User: The target is a VOC domain-containing protein.

Target sequence: MHVPEGFGVVTPYIFADGAEKYVRFLEAAFDAREIGRSMAPNGRIANCQLQFSVTTIMISEASEQFPATRAAHYLYVADADAAMAKAVQAGAEKIMDVGDMPYGDRQGGVRDPAGNIWWVSQRLTDEPYF

Starting nanobody, numbered sequentially like the target: QVQLVESGGGLVQAGGSLRLSCTASGRTFSIYLMAWFRQAPGKERDRVSAINWSGTKTWYHDSVKGRFTISRDNAKNTVYLQMNSLKPEDTAVYYCAAAAADPDSPPPFGSYWGQGTQVTVSS

Co-folded model of the target and the binder:
């Protein structure tokens, strides 16, 4: 089995209304870095790949056949306070204040302009959750 | 919706022992993990130990391994922290915390905290 470097066996694939603007938001909010794209003949993003540190997600412009998706993501960060502030400054809505959690994370949460949720989590230990 | 009350803190000489207790009340059926944290003056709050619902898995901060033991009594909705071979650096306010599947918060983000109990270890 072959999985490209930086991808998981399960890789998130987001359909977004206004995918170009959403890609720019993710870059500003979470320091995602675009590593490549393909464009449809109508000038819309057919597939855009954004790298979050060592992992990659895919984004395409939504359509009637493949409407905008909604999901929640668990985003590991080095500094939850700084990452939350950056996400809010980029236009995300805070839905959970940053705080220490019994399972060993310092964590906050945002809802982004596309309606997706991001749990912004600084893992404070290398131990498993359970 | 979940309330936690700690007890058992106090003053103890270095090398001594204490047992902390934390009793949960309210919607306790939804608790899946309990933890002890501690915070010394001017320091960030650190997780000291944790135990899952069934008591089959425990976690310890490296600084307390071999000295502290966490345990549960599910019939009493109580978690314990047995603290042996105490050192002055163990001086802190100790907090009990619970992670719960709270209908008003998405899992795993339901967290509940006690008021804390002071542990002071003198040399």
């Amino acid at each position: 089995m072959h999985v490209p470097e930086g991808f998981g066996v399960v890789t998130p694939y987001i359909f977004a209304d206004g995918a170009e603007k959403y890609v720019r938001f993710l870059e500003a909010a979470f320091d995602a870095r675009e590593i490549g794209r393909s464009m449809a003949p109508n000038g819309r993003i057919a597939n855009c790949q954004l790298q979050f540190s060592v992992t990659t997600i895919m984004i395409s412009e939504a359509s009637e056949q493949f409407p905008a998706t909604r999901a929640a993501h668990y985003l590991y960060v080095a500094d939850a306070d700084a990452a939350m502030a950056k996400a809010v400054q980029a236009g995300a809505e805070k839905i959970m204040d940053v705080g220490d959690m019994p399972y060993g994370d310092r964590q906050g949460g945002v809802r982004d302009p596309a309606g997706n949720i991001w749990w912004v989590s600084q893992r404070l230990t290398d131990e498993p959750y359970f | 919706q979940v309330q936690l009350v700690e007890s058992g803190g106090g003053l103890v000489q270095a090398g001594g022992s204490l047992r902390l207790s934390c009793t949960a009340s309210g919607r306790t059926f939804s608790i899946y993990l309990m933890a002890w944290f501690r915070q010394a003056p001017g320091k960030e709050r650190d997780r000291v130990s944790a135990i899952n619902w069934s008591g089959t898995k425990t976690w310890y901060h490296d600084s307390v391994k071999g000295r502290f033991t966490i345990s549960r009594d599910n019939a009493k909705n109580t978690v314990y922290l047995q603290m042996n071979s105490l050192k002055p650096e163990d001086t802190a306010v100790y907090y009990c915390a619970a992670a719960a599947a709270d209908p008003d918060s998405p899992p795993p983000f339901g967290s509940y905290w006690g008021q804390g109990t002071q542990v002071t270890v003198s040399s």

Model: All structures and outcomes here are computed, with no experimental confirmation.

User: Would you expect F29D/L33V to loosen the nanobody's hold on the target?

Model: No, the predicted hold tightens, making this the current lead. The starting design has no reliable pose, whereas the new CDR1 Val33 rests against target Pro102 and Phe130, and Asp29 makes no lasting contact. A compact hydrophobic side chain plausibly suits those rings, but either mutation could be responsible.

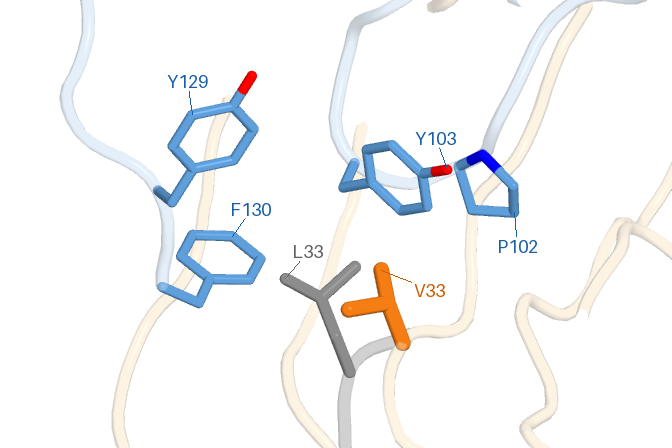
L33V near target Pro102, Tyr103, Tyr129 and Phe130, with the old side chain gray, the new one orange and the target's residues blue. Here and below, any dashes link polar atoms that lie close in one sampled model; the description keeps to bonds found in a majority of the models.

User: Can P107G out-bind the current lead?

Model: Yes, by a wide predicted margin, so it is carried forward. CDR3 Pro107 has no stable contact, and glycine only grazes target Met96 and Trp119. However, binder Phe109 moves from those two to target Tyr103, while binder Tyr32 gains packing and a backbone hydrogen bond with target Phe130. Glycine's flexibility may let the loop settle more favorably.

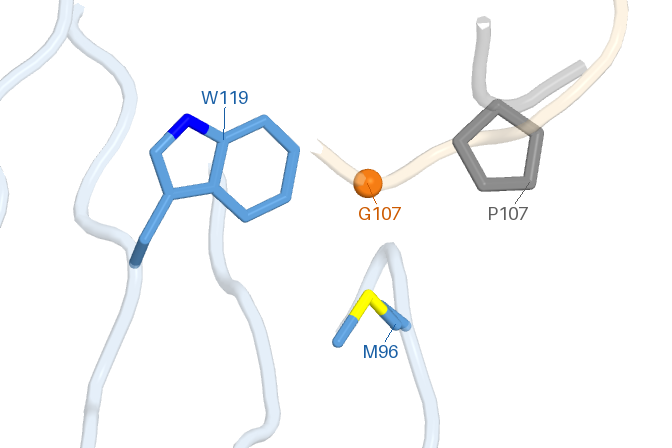
P107G near target Met96 and Trp119, with the old binder overlaid on the new pose.

User: Before I order I51T/P108L, does it hurt binding?

Model: No, it is predicted to be essentially neutral, and the current lead stays. CDR2 position 51 only brushes target Phe130 either way. CDR3 Leu108 keeps proline's contact with target Trp119 but loses Gln107. Binder Phe109 leaves target Tyr103, while binder Trp59 gains a hydrogen bond to target Thr125, so gains and losses may cancel.

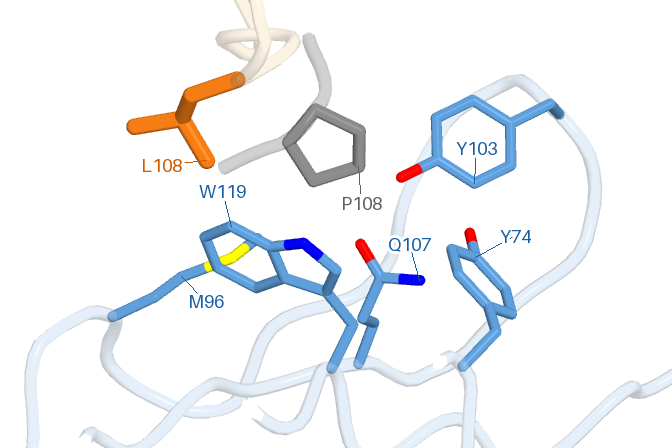
P108L among target Tyr74, Met96, Tyr103, Gln107 and Trp119.

User: Claim: S111Y and the current lead bind about equally. True or false?

Model: False; the variant is predicted to bind far worse. In CDR3, serine touches target Met101, and tyrosine reaches Pro102 as well. Yet binder Tyr32 loses its hydrogen bond to the backbone of target Phe130. The large ring may nudge the binder out of position.

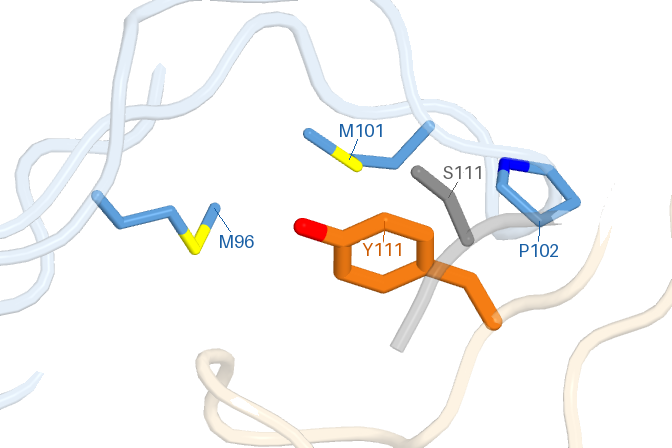
S111Y beside target Met96, Met101 and Pro102.

User: Would the nanobody bind better or worse after Y32W/V33F?

Model: Much worse, according to the prediction. In the current lead, these CDR1 residues together cover target Pro102, Tyr103 and Phe130. With both enlarged, no credible pose emerges. Crowding is a reasonable guess, though neither mutation can be singled out.

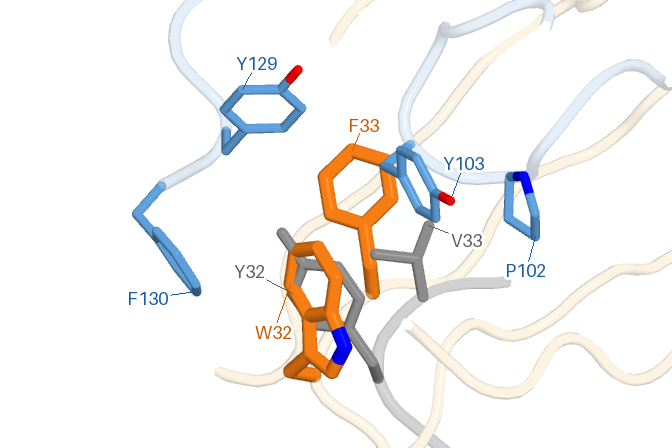
Y32W/V33F near target Pro102, Tyr103, Tyr129 and Phe130.

User: Would you keep Y32F/K57W or drop it?

Model: Keep it as the current lead; predicted binding improves. Without its hydroxyl, binder residue 32 no longer hydrogen-bonds to target Phe130, but it still packs there and trades Tyr103 for Tyr129. In CDR2, where Lys57 lies against Phe130, tryptophan spreads over target Glu127 and Pro128 and hydrogen-bonds to the Phe130 backbone. Its broad ring and NH group seem suited to this loop, although the credit cannot be divided.

In the framework, Phe37 gains target Met101 and Glu44 forms a salt bridge with target Arg106, while Asp46 approaches the like-charged target Asp100. Binder Val33 loses both its contacts.

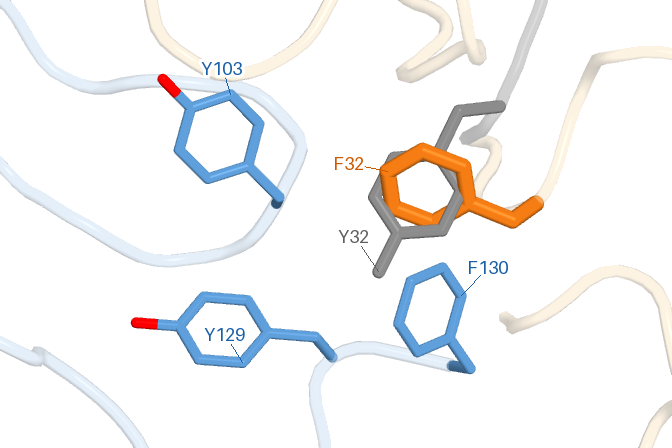
Y32F beside target Tyr103, Tyr129 and Phe130.

User: Would you expect P108A/S111P to weaken the hold?

Model: Yes, the predicted hold weakens greatly, with no dependable pose left. In the current lead, binder Pro108 nestles against target Tyr74, Gln107 and Trp119, and binder Ser111 meets target Pro102. Removing one proline and adding another may distort CDR3.

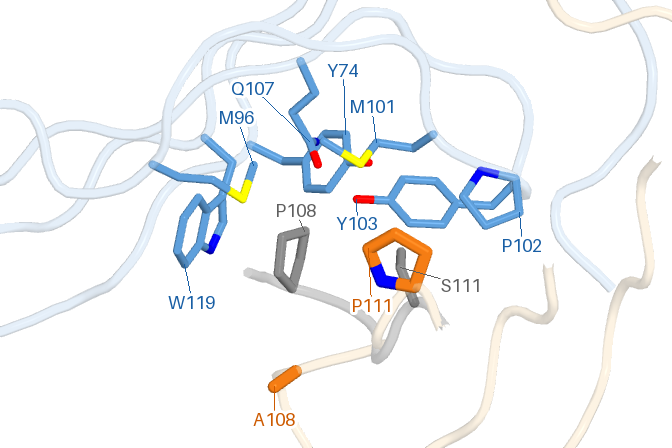
P108A/S111P overlaid on the earlier design's pose, near target Tyr74, Pro102, Gln107 and Trp119.

User: Can F109H/S111G beat the current lead?

Model: No, it falls short in the prediction. Binder Phe109 touches target Tyr103 and Tyr129, whereas the smaller, more polar histidine retains only Tyr103. Gly111 merely skims target Met101 and Pro102, where serine packs against the latter. Either loss of packing could matter.

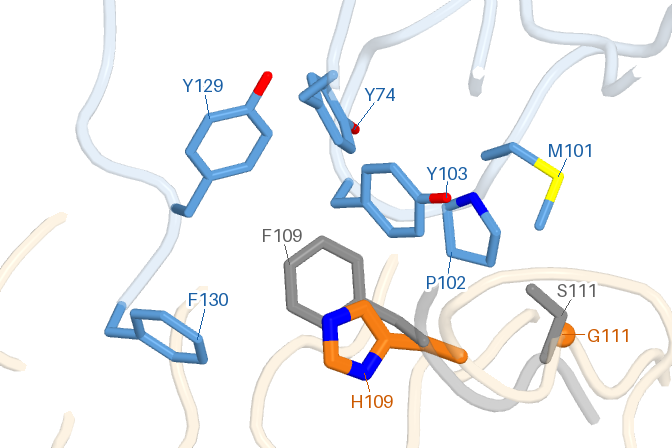
F109H/S111G near target Met101, Pro102, Tyr103 and Tyr129.

User: Before A99G/P108V goes on the order sheet, does it hurt binding?

Model: Yes, predicted binding suffers. CDR3 Ala99 sits against target Pro102 and Tyr103; without its methyl group, only a faint Pro102 contact remains. Val108 holds target Trp119 but misses Tyr74 and Gln107. Binder Val33 picks up target Tyr103, apparently too little to compensate.

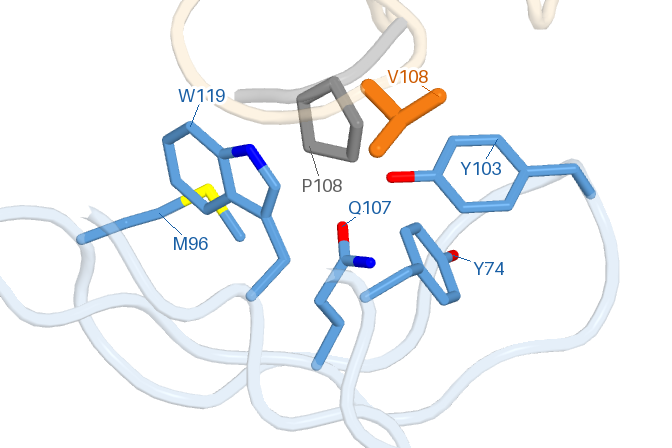
P108V among target Tyr74, Met96, Tyr103, Gln107 and Trp119.

User: True or false: F109Y/S111M binds about as well as the current lead?

Model: False; its computed binding is worse. Binder Tyr109 keeps target Tyr103 but loses Tyr129. Met111 extends beyond serine's contact with target Pro102 to Met101 and Tyr103, while binder Trp113 leaves Pro102 and Trp59 leaves target Glu127. The longer side chain may displace its neighbors, but the added hydroxyl could also be costly.

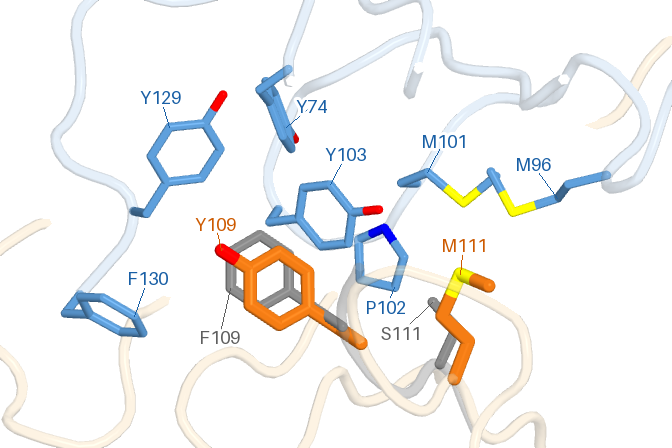
F109Y/S111M near target Met101, Pro102, Tyr103 and Tyr129.

User: Is binding better or worse after W57R/G107N?

Model: Far worse, as modelled. Binder Arg57 touches target Phe130 and hydrogen-bonds to the Tyr129 backbone, but gives up tryptophan's packing on Glu127 and Pro128. Asn107 presses on target Met96, which glycine only brushes. Binder Phe32 loses target Tyr129 and Phe130, although binder Val33 regains contacts. Lost aromatic packing, a less flexible CDR3, or both could explain it.

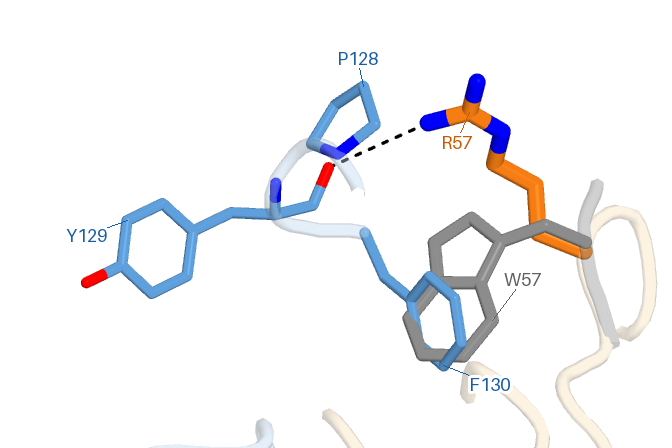
W57R near target Pro128, Tyr129 and Phe130, with the old binder overlaid on the new pose.

User: Keep or drop A97W/F109S?

Model: Drop it; predicted binding falls sharply and the pose becomes uncertain. CDR3 Ala97 lies against target Pro102, probably with little room for tryptophan. Ser109, meanwhile, lacks the ring that meets target Tyr103 and Tyr129.

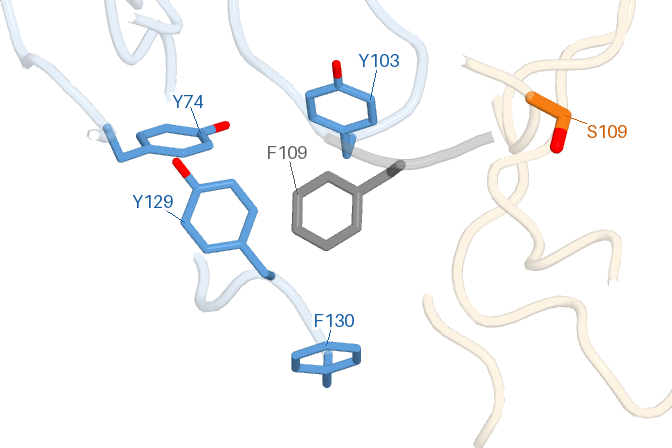
F109S overlaid on the earlier design's pose, near target Tyr74, Tyr103, Tyr129 and Phe130.

User: Would you expect F32M/P108G to loosen the hold?

Model: Yes, it loosens in the prediction. Binder Met32 retains target Phe130 but not Tyr129, and Gly108 keeps none of proline's three contacts. Binder Pro106 takes up target Trp119, but binder Ala35, Phe37 and Asn52 each lose a partner. The two original rings may seat the binder better than these flexible replacements.

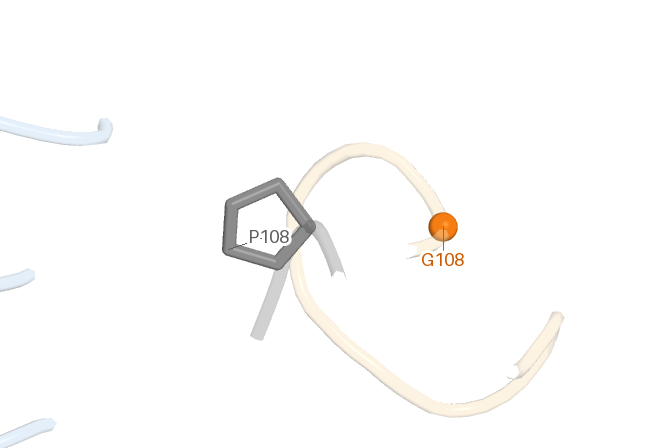
P108G with the old binder overlaid on the new pose and no target residue close enough to draw.

User: Can W57L/A99W out-bind the current lead?

Model: No, it is predicted to fall far short, with no trustworthy pose. Leucine cannot supply binder Trp57's side-chain hydrogen bonding, and offers less surface to target Glu127 and Pro128. Trp99 adds great bulk where alanine already meets target Pro102 and Tyr103. Either could upset the fit.

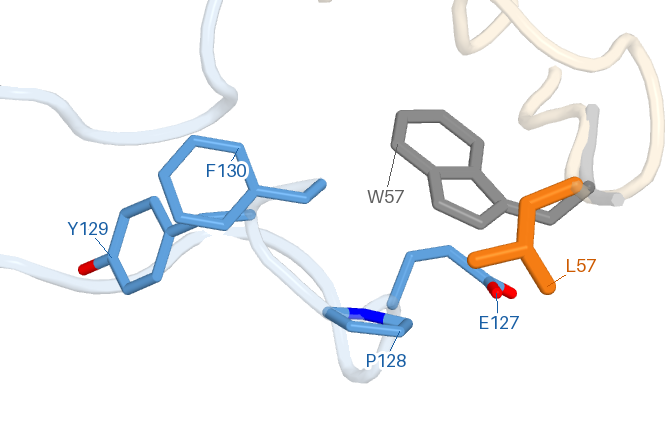
W57L overlaid on the earlier design's pose, near target Glu127, Pro128, Tyr129 and Phe130.

User: Before I order N52F/S111T, does it harm binding?

Model: Yes, binding is expected to suffer. CDR2 Asn52 touches target Phe130 and hydrogen-bonds to its backbone. Phenylalanine forfeits that bond and spreads onto target Pro128 and Tyr129, as binder Trp57 loses Pro128 and Phe32 loses Tyr129. Thr111 meets target Pro102 just as serine does. The new ring may compete with its neighbors, though its effect is not isolated.

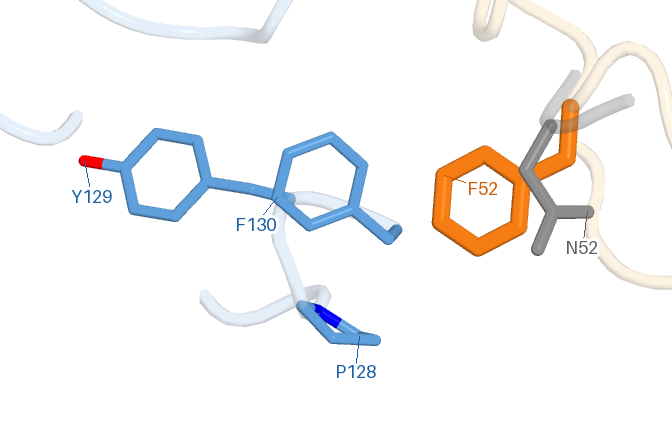
N52F beside target Pro128, Tyr129 and Phe130.

User: Claim: G110S/S111V and the current lead bind about equally. True or false?

Model: False; the variant is predicted to bind better and becomes the current lead. CDR3 position 110 makes no persistent contact either way, and Val111 keeps serine's partner, target Pro102. Binder Val33 gains target Pro102 and Tyr103, and binder Arg47 shifts from target Gly104 to Pro102, though binder Phe109 and Trp59 each lose a contact. A compact nonpolar side chain may suit the proline ring, but Ser110 could also help by shaping the loop.

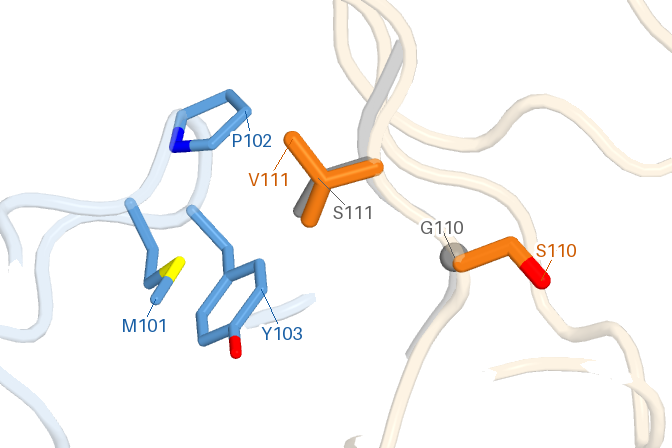
G110S/S111V near target Met101, Pro102 and Tyr103.

User: Would the nanobody bind better or worse after W53R/D102E?

Model: Better, by the prediction, so both mutations are carried forward. Neither binder position, 53 in CDR2 or 102 in CDR3, touches the target consistently before or after, so the contacts do not explain the gain.

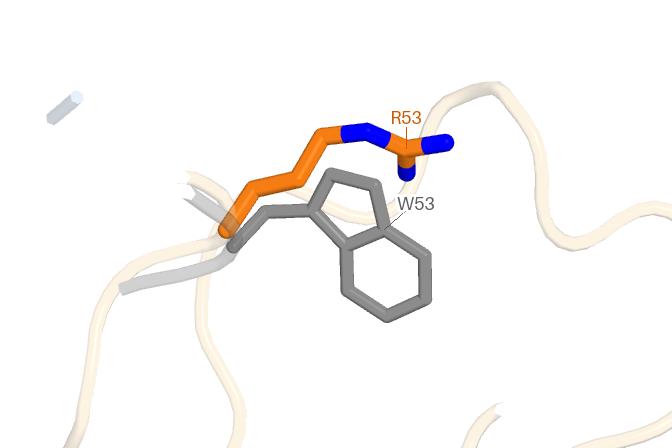
W53R, with no target residue close enough to draw.

User: Which design is best overall, and what does this target want?

Model: The design with W53R/D102E is best, with a confidently modelled interface and far better predicted binding than the start. It also carries F29D/L33V, P107G, Y32F/K57W and G110S/S111V.

Final sequence: QVQLVESGGGLVQAGGSLRLSCTASGRTDSIFVMAWFRQAPGKERDRVSAINRSGTWTWYHDSVKGRFTISRDNAKNTVYLQMNSLKPEDTAVYYCAAAAAEPDSPGPFSVYWGQGTQVTVSS

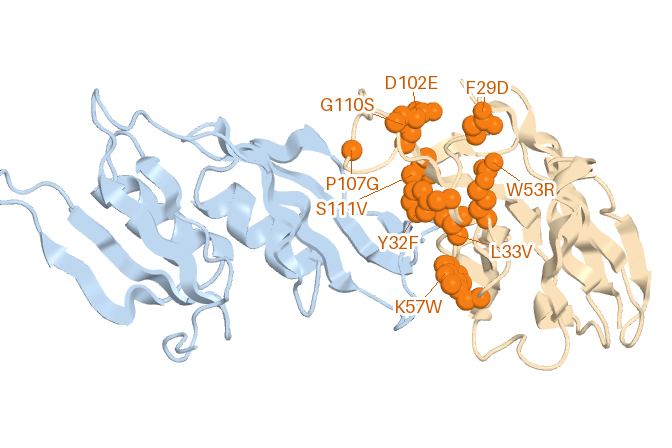
The whole final complex, with the target pale blue, the binder pale orange and side chains that differ from the start as orange spheres.

The predictions favor compact, nonpolar side chains around target Pro102 and Tyr103: binder Val33, Ala35, Ala97, Ala99 and Val111. Aromatic Phe37 and Phe109 flank them, and binder Arg47 hydrogen-bonds to the Pro102 backbone.

Along the target's tail, Glu127 to Phe130, they favor binder Phe32 and Trp57 for ring packing, with Trp57 also bonding to the backbone, and a small Asn52 alongside. Beside target Tyr74, Met96, Gln107 and Trp119, they favor binder Pro108 preceded by a flexible Gly107, although a design with Leu108 ties an earlier lead.

They disfavor bulk at binder positions 33, 52, 97, 99 and 111, glycine at 99, 108 or 111, and replacing Trp57 or Phe109. Most of these warnings come from paired mutations and remain tentative; only the benefit of Gly107 and the cost of Tyr111 are isolated.